The target is an ArsR family transcriptional regulator from Bacillota, with this sequence: MKDKYEVNAKIFKALSDQNRLKIIHILSDGERCACELLNYFNFTQPTLSHHMKVLIDCELVTSRKEGTWNHYSLVEENAKELVDFLNEIIYPERE

The starting binder is an antibody Fv: VH: QVQLVQSGAEVKKPGSSVKVSCKASGGNFLSSEIHWVRQAPGQGLEWIGRILNKSLKTNYNQKFKGRATITADKSTSTAYMELSSLRSEDTAVYYCARIDISSSPMLEYWGQGTLVTVSS VL: QIQLTQSPSSLSASVGDRVTITCSASSSVNRMYWYQQKPGKAPKAWIYYTNKLESGVPSRFSGSGSGTDYTLTISSLQPEDFATYYCQQANSLPWTFGGGTKVEIK

A model of the two together, with the target as the first chain:
């Protein structure tokens, strides 16, 4: 059974980059292709692929291939769990 | 301040083509998208397609695929939409709209519209 | 593609009335976007991210919803609010609009 602090710490490390935070924001509206993401950054396909690998490895993003382009989606359940975790540790409830 | 200025109204015969221009000023054209939306008289809004200005990659509504061609000229910051094989039901106001990198996927900036009338 | 159904297609209301416009999606979307359009004018961006007002939009406007069901509400209708309102999704291509809701003076 994985420790929730260990899991979330890996996710926070993945999000400790301004480009990856912006990628998450763009994906919050739905699935986007690599071409759409590259339109908004001054970096290349290999650099994007690196950022996406980091986000996929922590299970915050998933991908599918269609034709020559990867398409990326936020893993909504995991994104919600991250927000819930942060809320729990900052605002603990007692009963 | 972002502005979009479109070419003037056109009257066309069925079977012909029309090319509408959309000149953008302000902001960073290359880090933006131009979308094309039309509105037939008394009707709602219909998305035609878009272009990603950096890569020039396009996406089209299937309804218009094969008839619509969207292009952009980076040097003049101008996008174009060409619609071929015109029919009377293509009579509409054609809008260009722009999304910048700092915006949501909301069409924040709109051109004034170009009326295209298709009549025999 | 995701179909958006707006209801009602038109309504008549008096100044001061509370107005609610609904937008129903054929499949779940993450966000809804709303536009105001007056006759002879291009649409104006109005509400983004479901519930965020564009700059200059009066606070009597609000948006809400999730999944397939979204609303635009005007708490106290003013004369300048008589227009057609469109919802729009950007979850997937092709982007689609609702059929519009025309708000008219009673």
């Amino acid at each position: 059974m994985k420790d929730k602090y260990e899991v979330n710490a890996k996710i926070f490390k993945a999000l400790s980059d301004q480009n990856r935070l912006k990628i998450i924001h763009i994906l919050s509206d739905g699935e986007r292709c690599a071409c759409e993401l590259l339109n908004y950054f001054n970096f290349t396909q290999p650099t994007l692929s690196h950022h996406m690998k980091v986000l996929i490895d922590c299970e915050l993003v998933t991908s599918r291939k269609e034709g020559t382009w990867n398409h990326y989606s936020l893993v909504e359940e995991n994104a919600k769990e991250l927000v819930d975790f942060l809320n729990e540790i900052i605002y603990p409830e007692r009963e | 301040q972002v502005q979009l200025v479109q070419s003037g109204a056109e009257v066309k015969k069925p079977g012909s083509s029309v090319k509408v221009s959309c000149k953008a000023s302000g902001g960073n054209f290359l880090s933006s998208e131009i979308h094309w939306v039309r509105q037939a008289p008394g009707q709602g809004l219909e998305w035609i397609g878009r272009i990603l200005n950096k890569s020039l990659k396009t996406n089209y509504n299937q309804k218009f695929k094969g008839r619509a061609t969207i292009t952009a000229d980076k040097s003049t910051s101008t996008a174009y939409m060409e619609l071929s094989s015109l029919r009377s039901e293509d009579t509409a106001v054609y809008y260009c709209a722009r999304i910048d990198i700092s915006s949501s996927p909301m069409l924040e900036y709109w051109g004034q519209g170009t009326l295209v009338t298709v009549s025999s | 593609q995701i179909q958006l159904t707006q209801s009602p297609s038109s309504l008549s209301a008096s100044v001061g009335d509370r107005v609610t416009i609904t937008c129903s999606a054929s499949s779940s979307v993450n966000r809804m976007y709303w536009y105001q359009q007056k006759p002879g004018k291009a649409p104006k961006a109005w509400i983004y991210y479901t519930n965020k007002l564009e700059s200059g939009v009066p606070s009597r406007f609000s948006g809400s919803g999730s999944g397939t069901d979204y609303t635009l509400t005007i708490s106290s209708l003013q004369p300048e609010d008589f227009a057609t309102y469109y919802c729009q999704q950007a979850n997937s291509l092709p982007w689609t609009f609702g059929g519009g809701t025309k708000v008219e003076i009673k």

Heavy- and light-chain residues carry the prefixes H: and L:, target residues carry none, and numbering is sequential along each chain. Every structure and outcome here is a computed prediction, untested by experiment.

The site combines helical residues, including H25, S28, E36, N39 and Y40, with a loop running from D29 to R32. At the start, the heavy chain gathers around E36, N39 and Y40, while the light chain addresses H25, S28 and the loop. Each mutant is made from the best design so far, called the template, and is compared with it.

## Mutant 1

What happens when H:K57N/H:I101L/L:N91F alters CDR-H2, CDR-H3 and CDR-L3 together? The mutant ranks higher and becomes the template.

Where isoleucine meets only Y40, H:L101 lies against I26, R32 and Y40 and hydrogen bonds to Y40 through its backbone. Its neighbours H:S102 and H:S103 gain backbone bonds to H25, so leucine may seat the whole loop better. H:N57 loosens the contact with C35, L:F91 rests on G30, and L:R31 stops leaning on D29. This comparison cannot credit any one mutation.

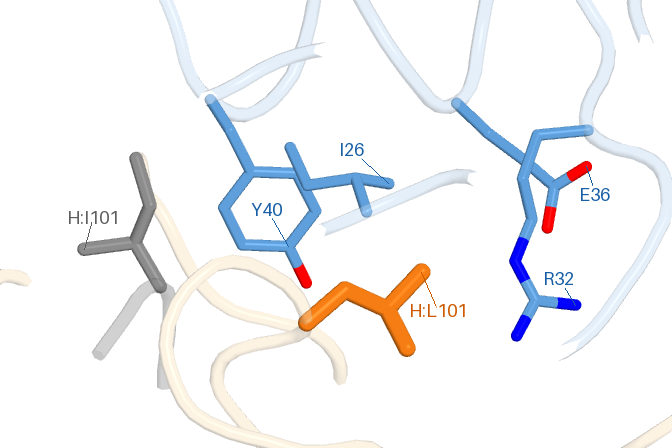
H:I101L with target I26, R32, E36 and Y40 in blue, the old side chain in gray overlaid on the new pose, and the new side chain in orange. These views use one predicted model apiece and draw its polar contacts as dashes; only those that persist from model to model count as bonds in the text.

## Mutant 2

How does L:R31K, an exchange of positive side chains in CDR-L1, fare? It ranks far lower.

In the template, L:R31 hydrogen bonds to S28. With lysine, the binder cannot be placed reliably, so there are no new contacts to read. Arginine's longer reach and flat array of hydrogen-bond donors may matter here, since charge alone appears insufficient.

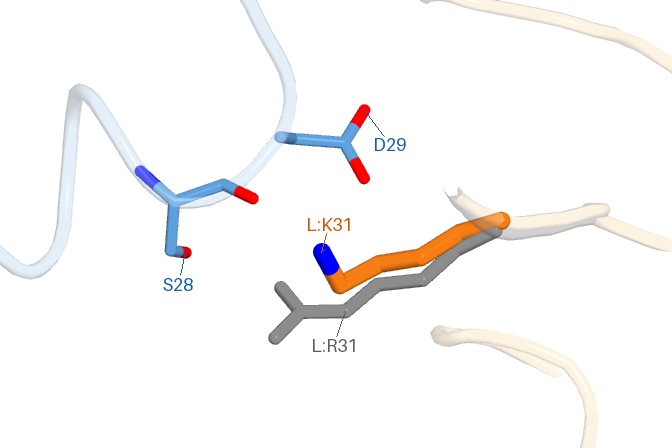
L:R31K overlaid on the template's pose, beside target S28 and D29.

## Mutant 3

What does H:S32N/L:R31K/L:F91E do? This combination is expected to hurt badly.

The template uses the backbone of H:S32, in CDR-H1, to bond to N39, while L:R31 meets S28 and L:F91 covers G30. The mutant has no dependable placement. A glutamate near the acidic D29 could be unfavorable, but L:R31K causes a large drop alone, so the other mutations cannot be judged.

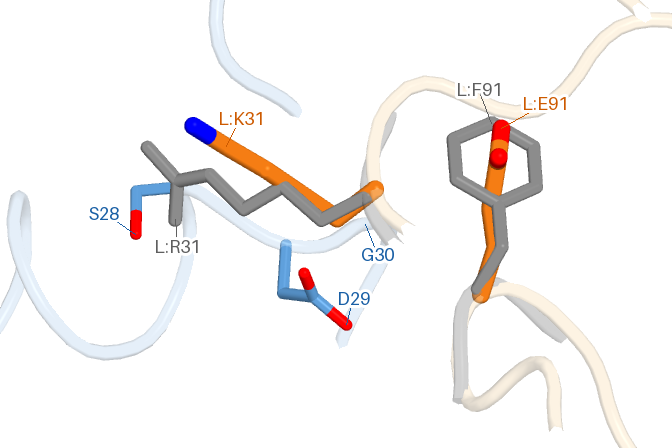
L:F91E and L:R31K overlaid on the template's pose, with target S28, D29 and G30.

## Mutant 4

Where does H:S102N, a larger polar residue in CDR-H3, stand? It is inferior by the score.

Serine nestles among K22, I26 and Y40, with its backbone bonded to H25. Asparagine only grazes Y40, and H:D100 loses its own contact with that ring. A new backbone bond between L:F91 and E31 does not make up the difference. The space probably suits a small side chain.

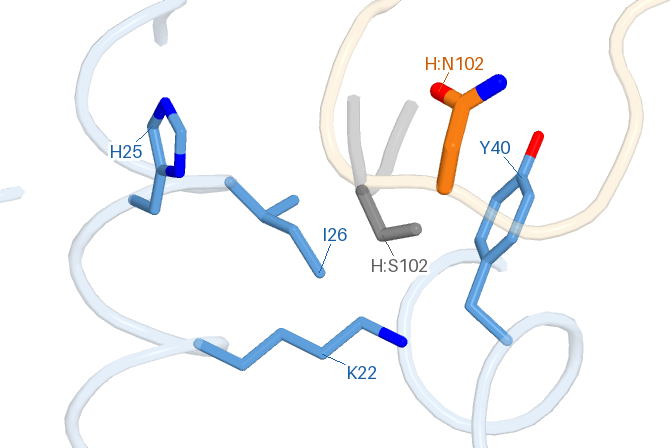
H:S102N with target K22, H25, I26 and Y40.

## Mutant 5

What follows from enlarging three heavy-chain residues with H:S32L/H:L101F/H:P105K? The design ranks much lower.

H:L32 loses the backbone bond to N39. H:F101 touches K22, I26 and Y40 but lacks leucine's backbone bond to Y40, and H:S102 lets go of K22 and H25. H:K105 adds hydrogen bonds to D29, where proline simply rests, yet brings a positive charge close to R32. Lost bonds and repulsion may both contribute.

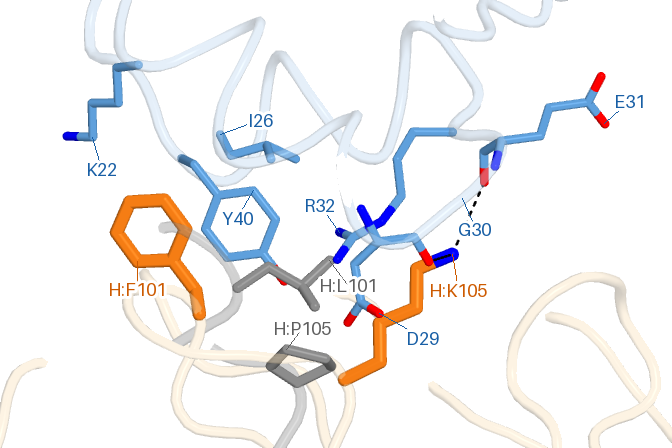
H:L101F and H:P105K among target K22, I26, D29, R32 and Y40.

## Mutant 6

Does removing a CDR-H1 side chain with H:L30G change the ranking? It stays about the same, and the template is kept.

Leucine and glycine alike only brush N39. A side chain so far toward the rim presumably contributes little to the interface.

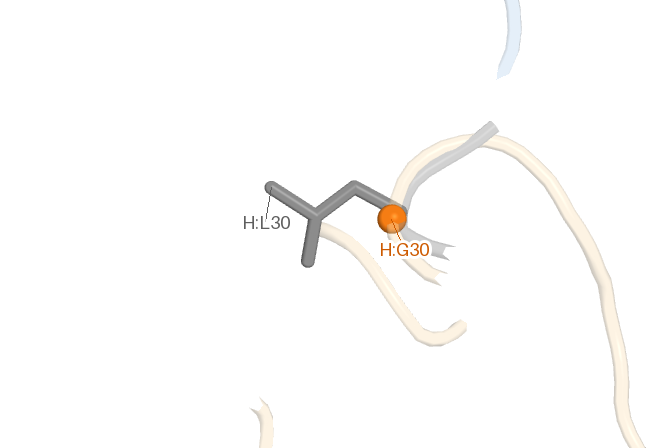
H:L30G, with no target residue near enough to draw.

## Mutant 7

What is the effect of reversing a CDR-L1 charge with L:R31E? By the score, the mutant is far inferior.

The arginine that bonds to S28 is gone, and the modelled complex is uncertain. Glutamate cannot donate hydrogen bonds as arginine does, and D29 may repel it. Because lysine also fares poorly, the loss of arginine itself is the likelier common cause.

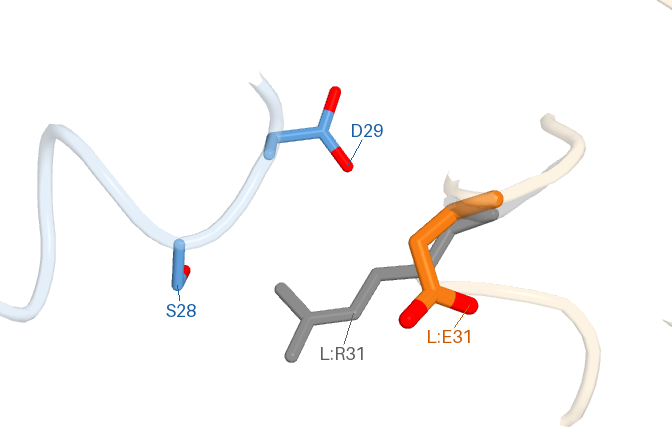
L:R31E overlaid on the template's pose, next to target S28 and D29.

## Mutant 8

How does H:I99A/H:S102Y/L:R31N, spanning CDR-H3 and CDR-L1, compare? It ranks far below the template.

No trustworthy arrangement emerges. H:I99 has only a glancing contact with Y40 to lose, but tyrosine may crowd the space H:S102 occupies, and asparagine is much shorter than the arginine that reaches S28. Either could explain the drop, though neither is isolated here.

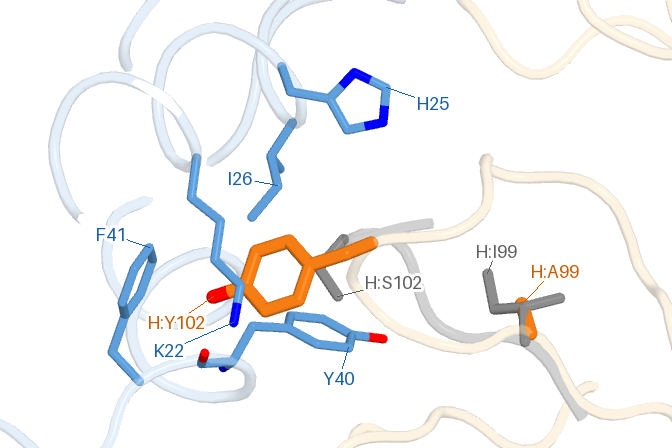
H:S102Y and H:I99A overlaid on the template's pose, with target K22, H25, I26, Y40 and F41.

## Mutant 9

What comes of placing an aromatic ring in CDR-H1 with H:S31F? The mutation is expected to hurt greatly.

H:S31 only skims N39 and Y40, yet with phenylalanine the binder has no convincing position on the target. The contacts do not explain so large an effect, although the ring may simply lack room.

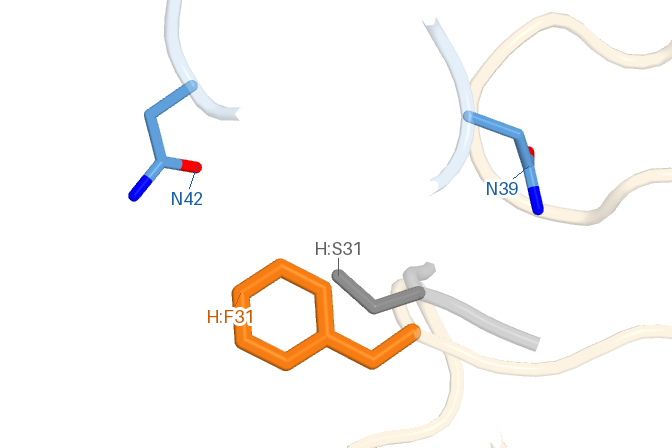
H:S31F overlaid on the template's pose, near target N39 and N42.

## Mutant 10

Where does H:S32T/L:Y33V/L:F91M leave the design? It ranks far lower, with its placement unresolved.

In the template, L:Y33 of CDR-L1 both lies against D29 and hydrogen bonds to it. Valine has neither the reach nor the hydroxyl, which makes it a plausible cause. However, the residues facing N39 and G30 change too, so the blame may be shared.

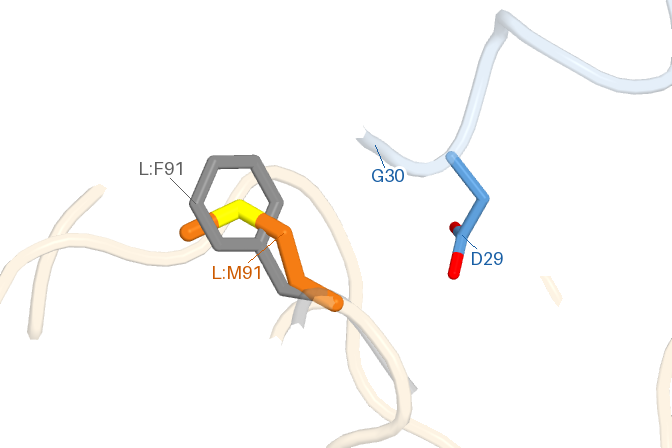
L:F91M overlaid on the template's pose, with target D29 and G30.

## Mutant 11

What does the smaller polar side chain of L:N51S do in CDR-L2? The mutant is roughly level by the score and is not carried forward.

Neither asparagine nor serine keeps a steady contact with the target, which probably explains the indifference.

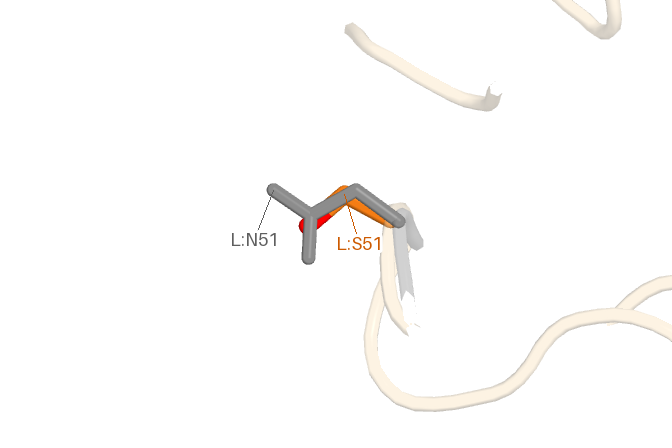
L:N51S, with no target residue within drawing distance.

## Mutant 12

How do H:S31Y/H:S102I/L:R31N act together? They are expected to hurt severely.

The prediction leaves the mutant's contacts in doubt. Larger residues replace the serine near N39 and the serine beside K22, I26 and Y40, while the arginine bonded to S28 is removed. Each position has already been sensitive to a different single mutation, so several effects may combine.

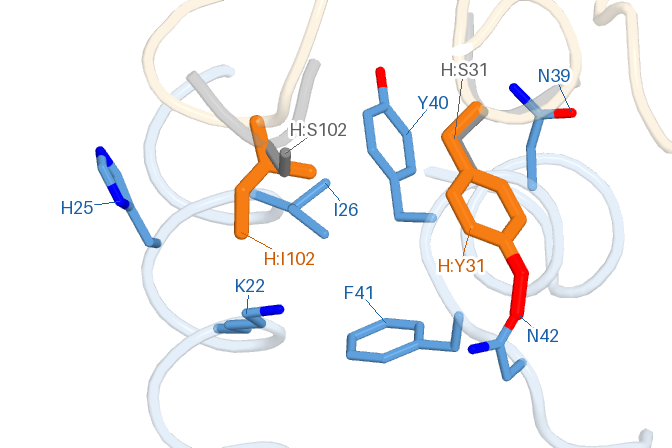
H:S102I and H:S31Y with target K22, H25, I26, N39 and Y40.

## Mutant 13

What about H:L30Y/H:R50Y/H:N53P, across CDR-H1 and CDR-H2? This mutant is much inferior by the score.

It yields no reliable complex. In the template, H:R50 forms a salt bridge with E36, which neutral tyrosine cannot reproduce. H:L30 and H:N53 are only marginally in touch with N39, but proline restricts the backbone and could reshape CDR-H2. These possible causes cannot be separated.

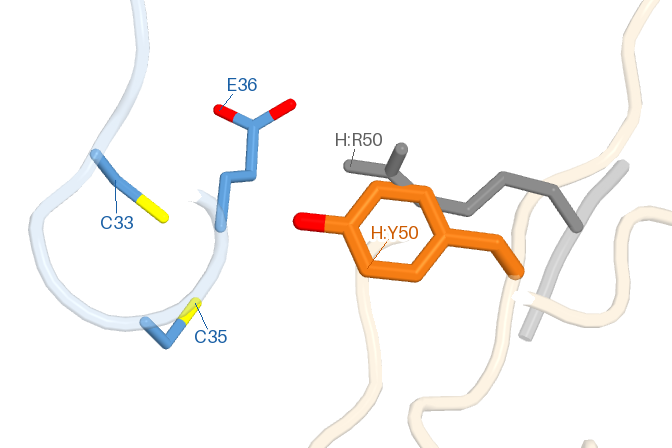
H:R50Y with target C33, C35 and E36.

## Mutant 14

How does the design respond to H:K54Y in CDR-H2? It ranks far lower.

H:K54 lies along N39, bonds to it through the backbone, and also hydrogen bonds to the backbone of F41. With tyrosine, the binder's position becomes uncertain. A flexible chain tipped with an amine probably fits this polar spot better than a rigid ring does.

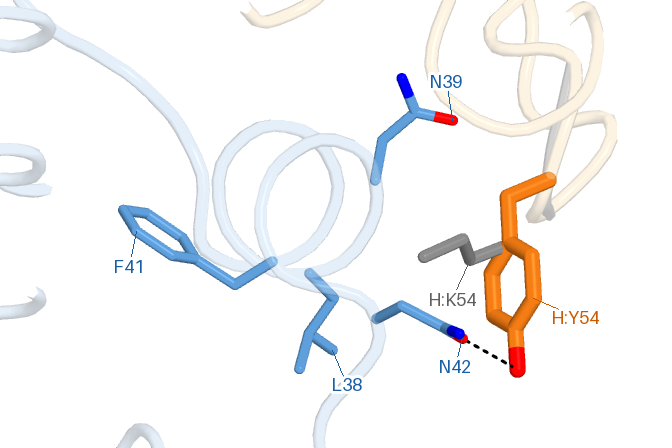
H:K54Y beside target L38, N39, F41 and N42.

## Mutant 15

What happens when L:F91N returns CDR-L3 to its starting sequence? The result is superior by the score and becomes the template.

Phenylalanine's contact with G30 gives way to a backbone hydrogen bond from L:N91 to R32, and L:R31 gains a bond to the backbone of S28. A compact amide seems to suit this charged target loop. The design now differs from the start only by H:K57N/H:I101L, so that pair accounts for the earlier gain, though their separate shares are unknown.

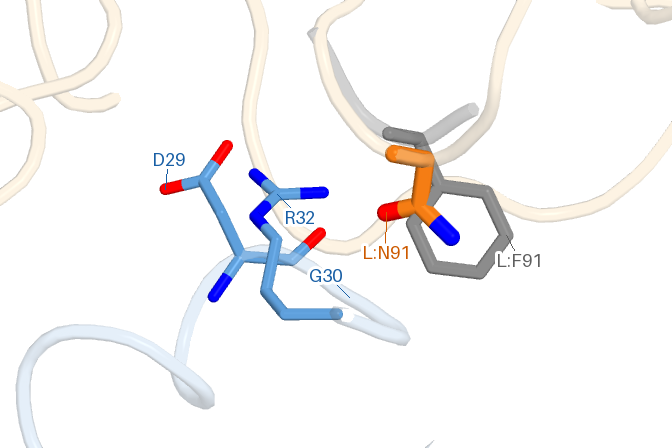
L:F91N with target D29, G30 and R32.

## Mutant 16

What does lengthening an acidic CDR-H3 residue with H:D100E do? It is expected to hurt a great deal.

Aspartate sits against Y40, whereas glutamate holds no lasting target contact. The backbone bonds from H:L101 to Y40 and from H:S102 to H25 vanish, as does the contact of H:L52 with N39, although H:K54 gains a bond to the L38 backbone. One extra methylene appears to unsettle the loop.

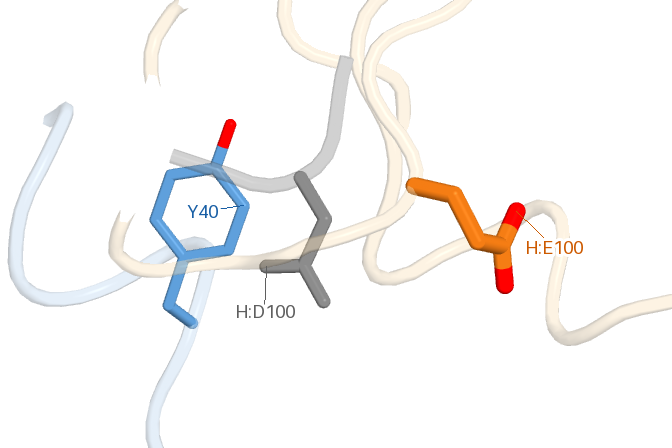
H:D100E near target Y40.

## Mutant 17

How does H:S55V, a small hydrophobic substitution in CDR-H2, compare? It ranks higher and is carried forward.

Serine scarcely reaches N39. Valine fits against L38 and N39 and makes a backbone hydrogen bond to N39. Nearby, H:K54 gains a bond to N42 and H:N57 settles against C35. The added nonpolar surface plausibly draws the loop closer to the helix.

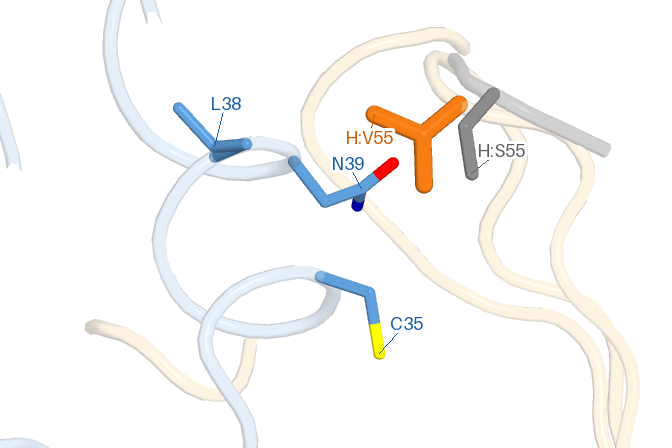
H:S55V with target C35, L38 and N39.

## What the target asks of a binder

The best design overall is mutant 17, which carries H:S55V/H:K57N/H:I101L relative to the start. It ranks far higher than the starting Fv, and its interface is predicted with confidence.

Its sequence is: VH: QVQLVQSGAEVKKPGSSVKVSCKASGGNFLSSEIHWVRQAPGQGLEWIGRILNKVLNTNYNQKFKGRATITADKSTSTAYMELSSLRSEDTAVYYCARIDLSSSPMLEYWGQGTLVTVSS VL: QIQLTQSPSSLSASVGDRVTITCSASSSVNRMYWYQQKPGKAPKAWIYYTNKLESGVPSRFSGSGSGTDYTLTISSLQPEDFATYYCQQANSLPWTFGGGTKVEIK

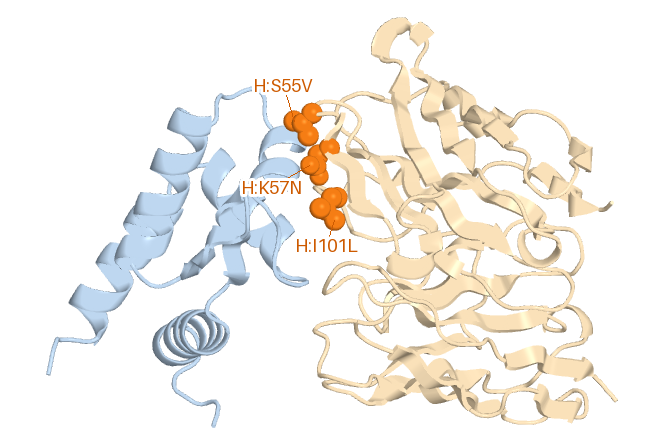
The final complex, with the target in pale blue, the binder in pale orange, and the side chains changed by H:S55V/H:K57N/H:I101L as orange spheres.

Along the helix bearing N39, the predictions favor backbone hydrogen bonds supported by close packing. H:S32, H:N53, H:K54 and H:V55 all bond to N39 through their backbones, while H:L52 and H:V55 supply aliphatic surface. The favored design keeps a flexible lysine at H:54 to reach F41 and N42, and an arginine at H:50 to pair with E36.

Around I26 and Y40, they favor a closely fitted CDR-H3, with the short acid H:D100, the aliphatic H:L101 and the small H:S102. Around S28 and D29, they favor hydrogen-bonding side chains: L:N30, L:Y33, L:N91 and especially L:R31, which in the final model bonds to S28 and forms a salt bridge with D29.

The predictions argue against aromatic rings at H:31 and H:54, larger residues at H:102, and replacing L:R31. The peripheral H:30 and L:51 tolerate smaller residues without benefit. Within the interface, even charge-preserving swaps such as L:R31K and H:D100E are disfavored, so the length and shape of a side chain appear to matter alongside its charge.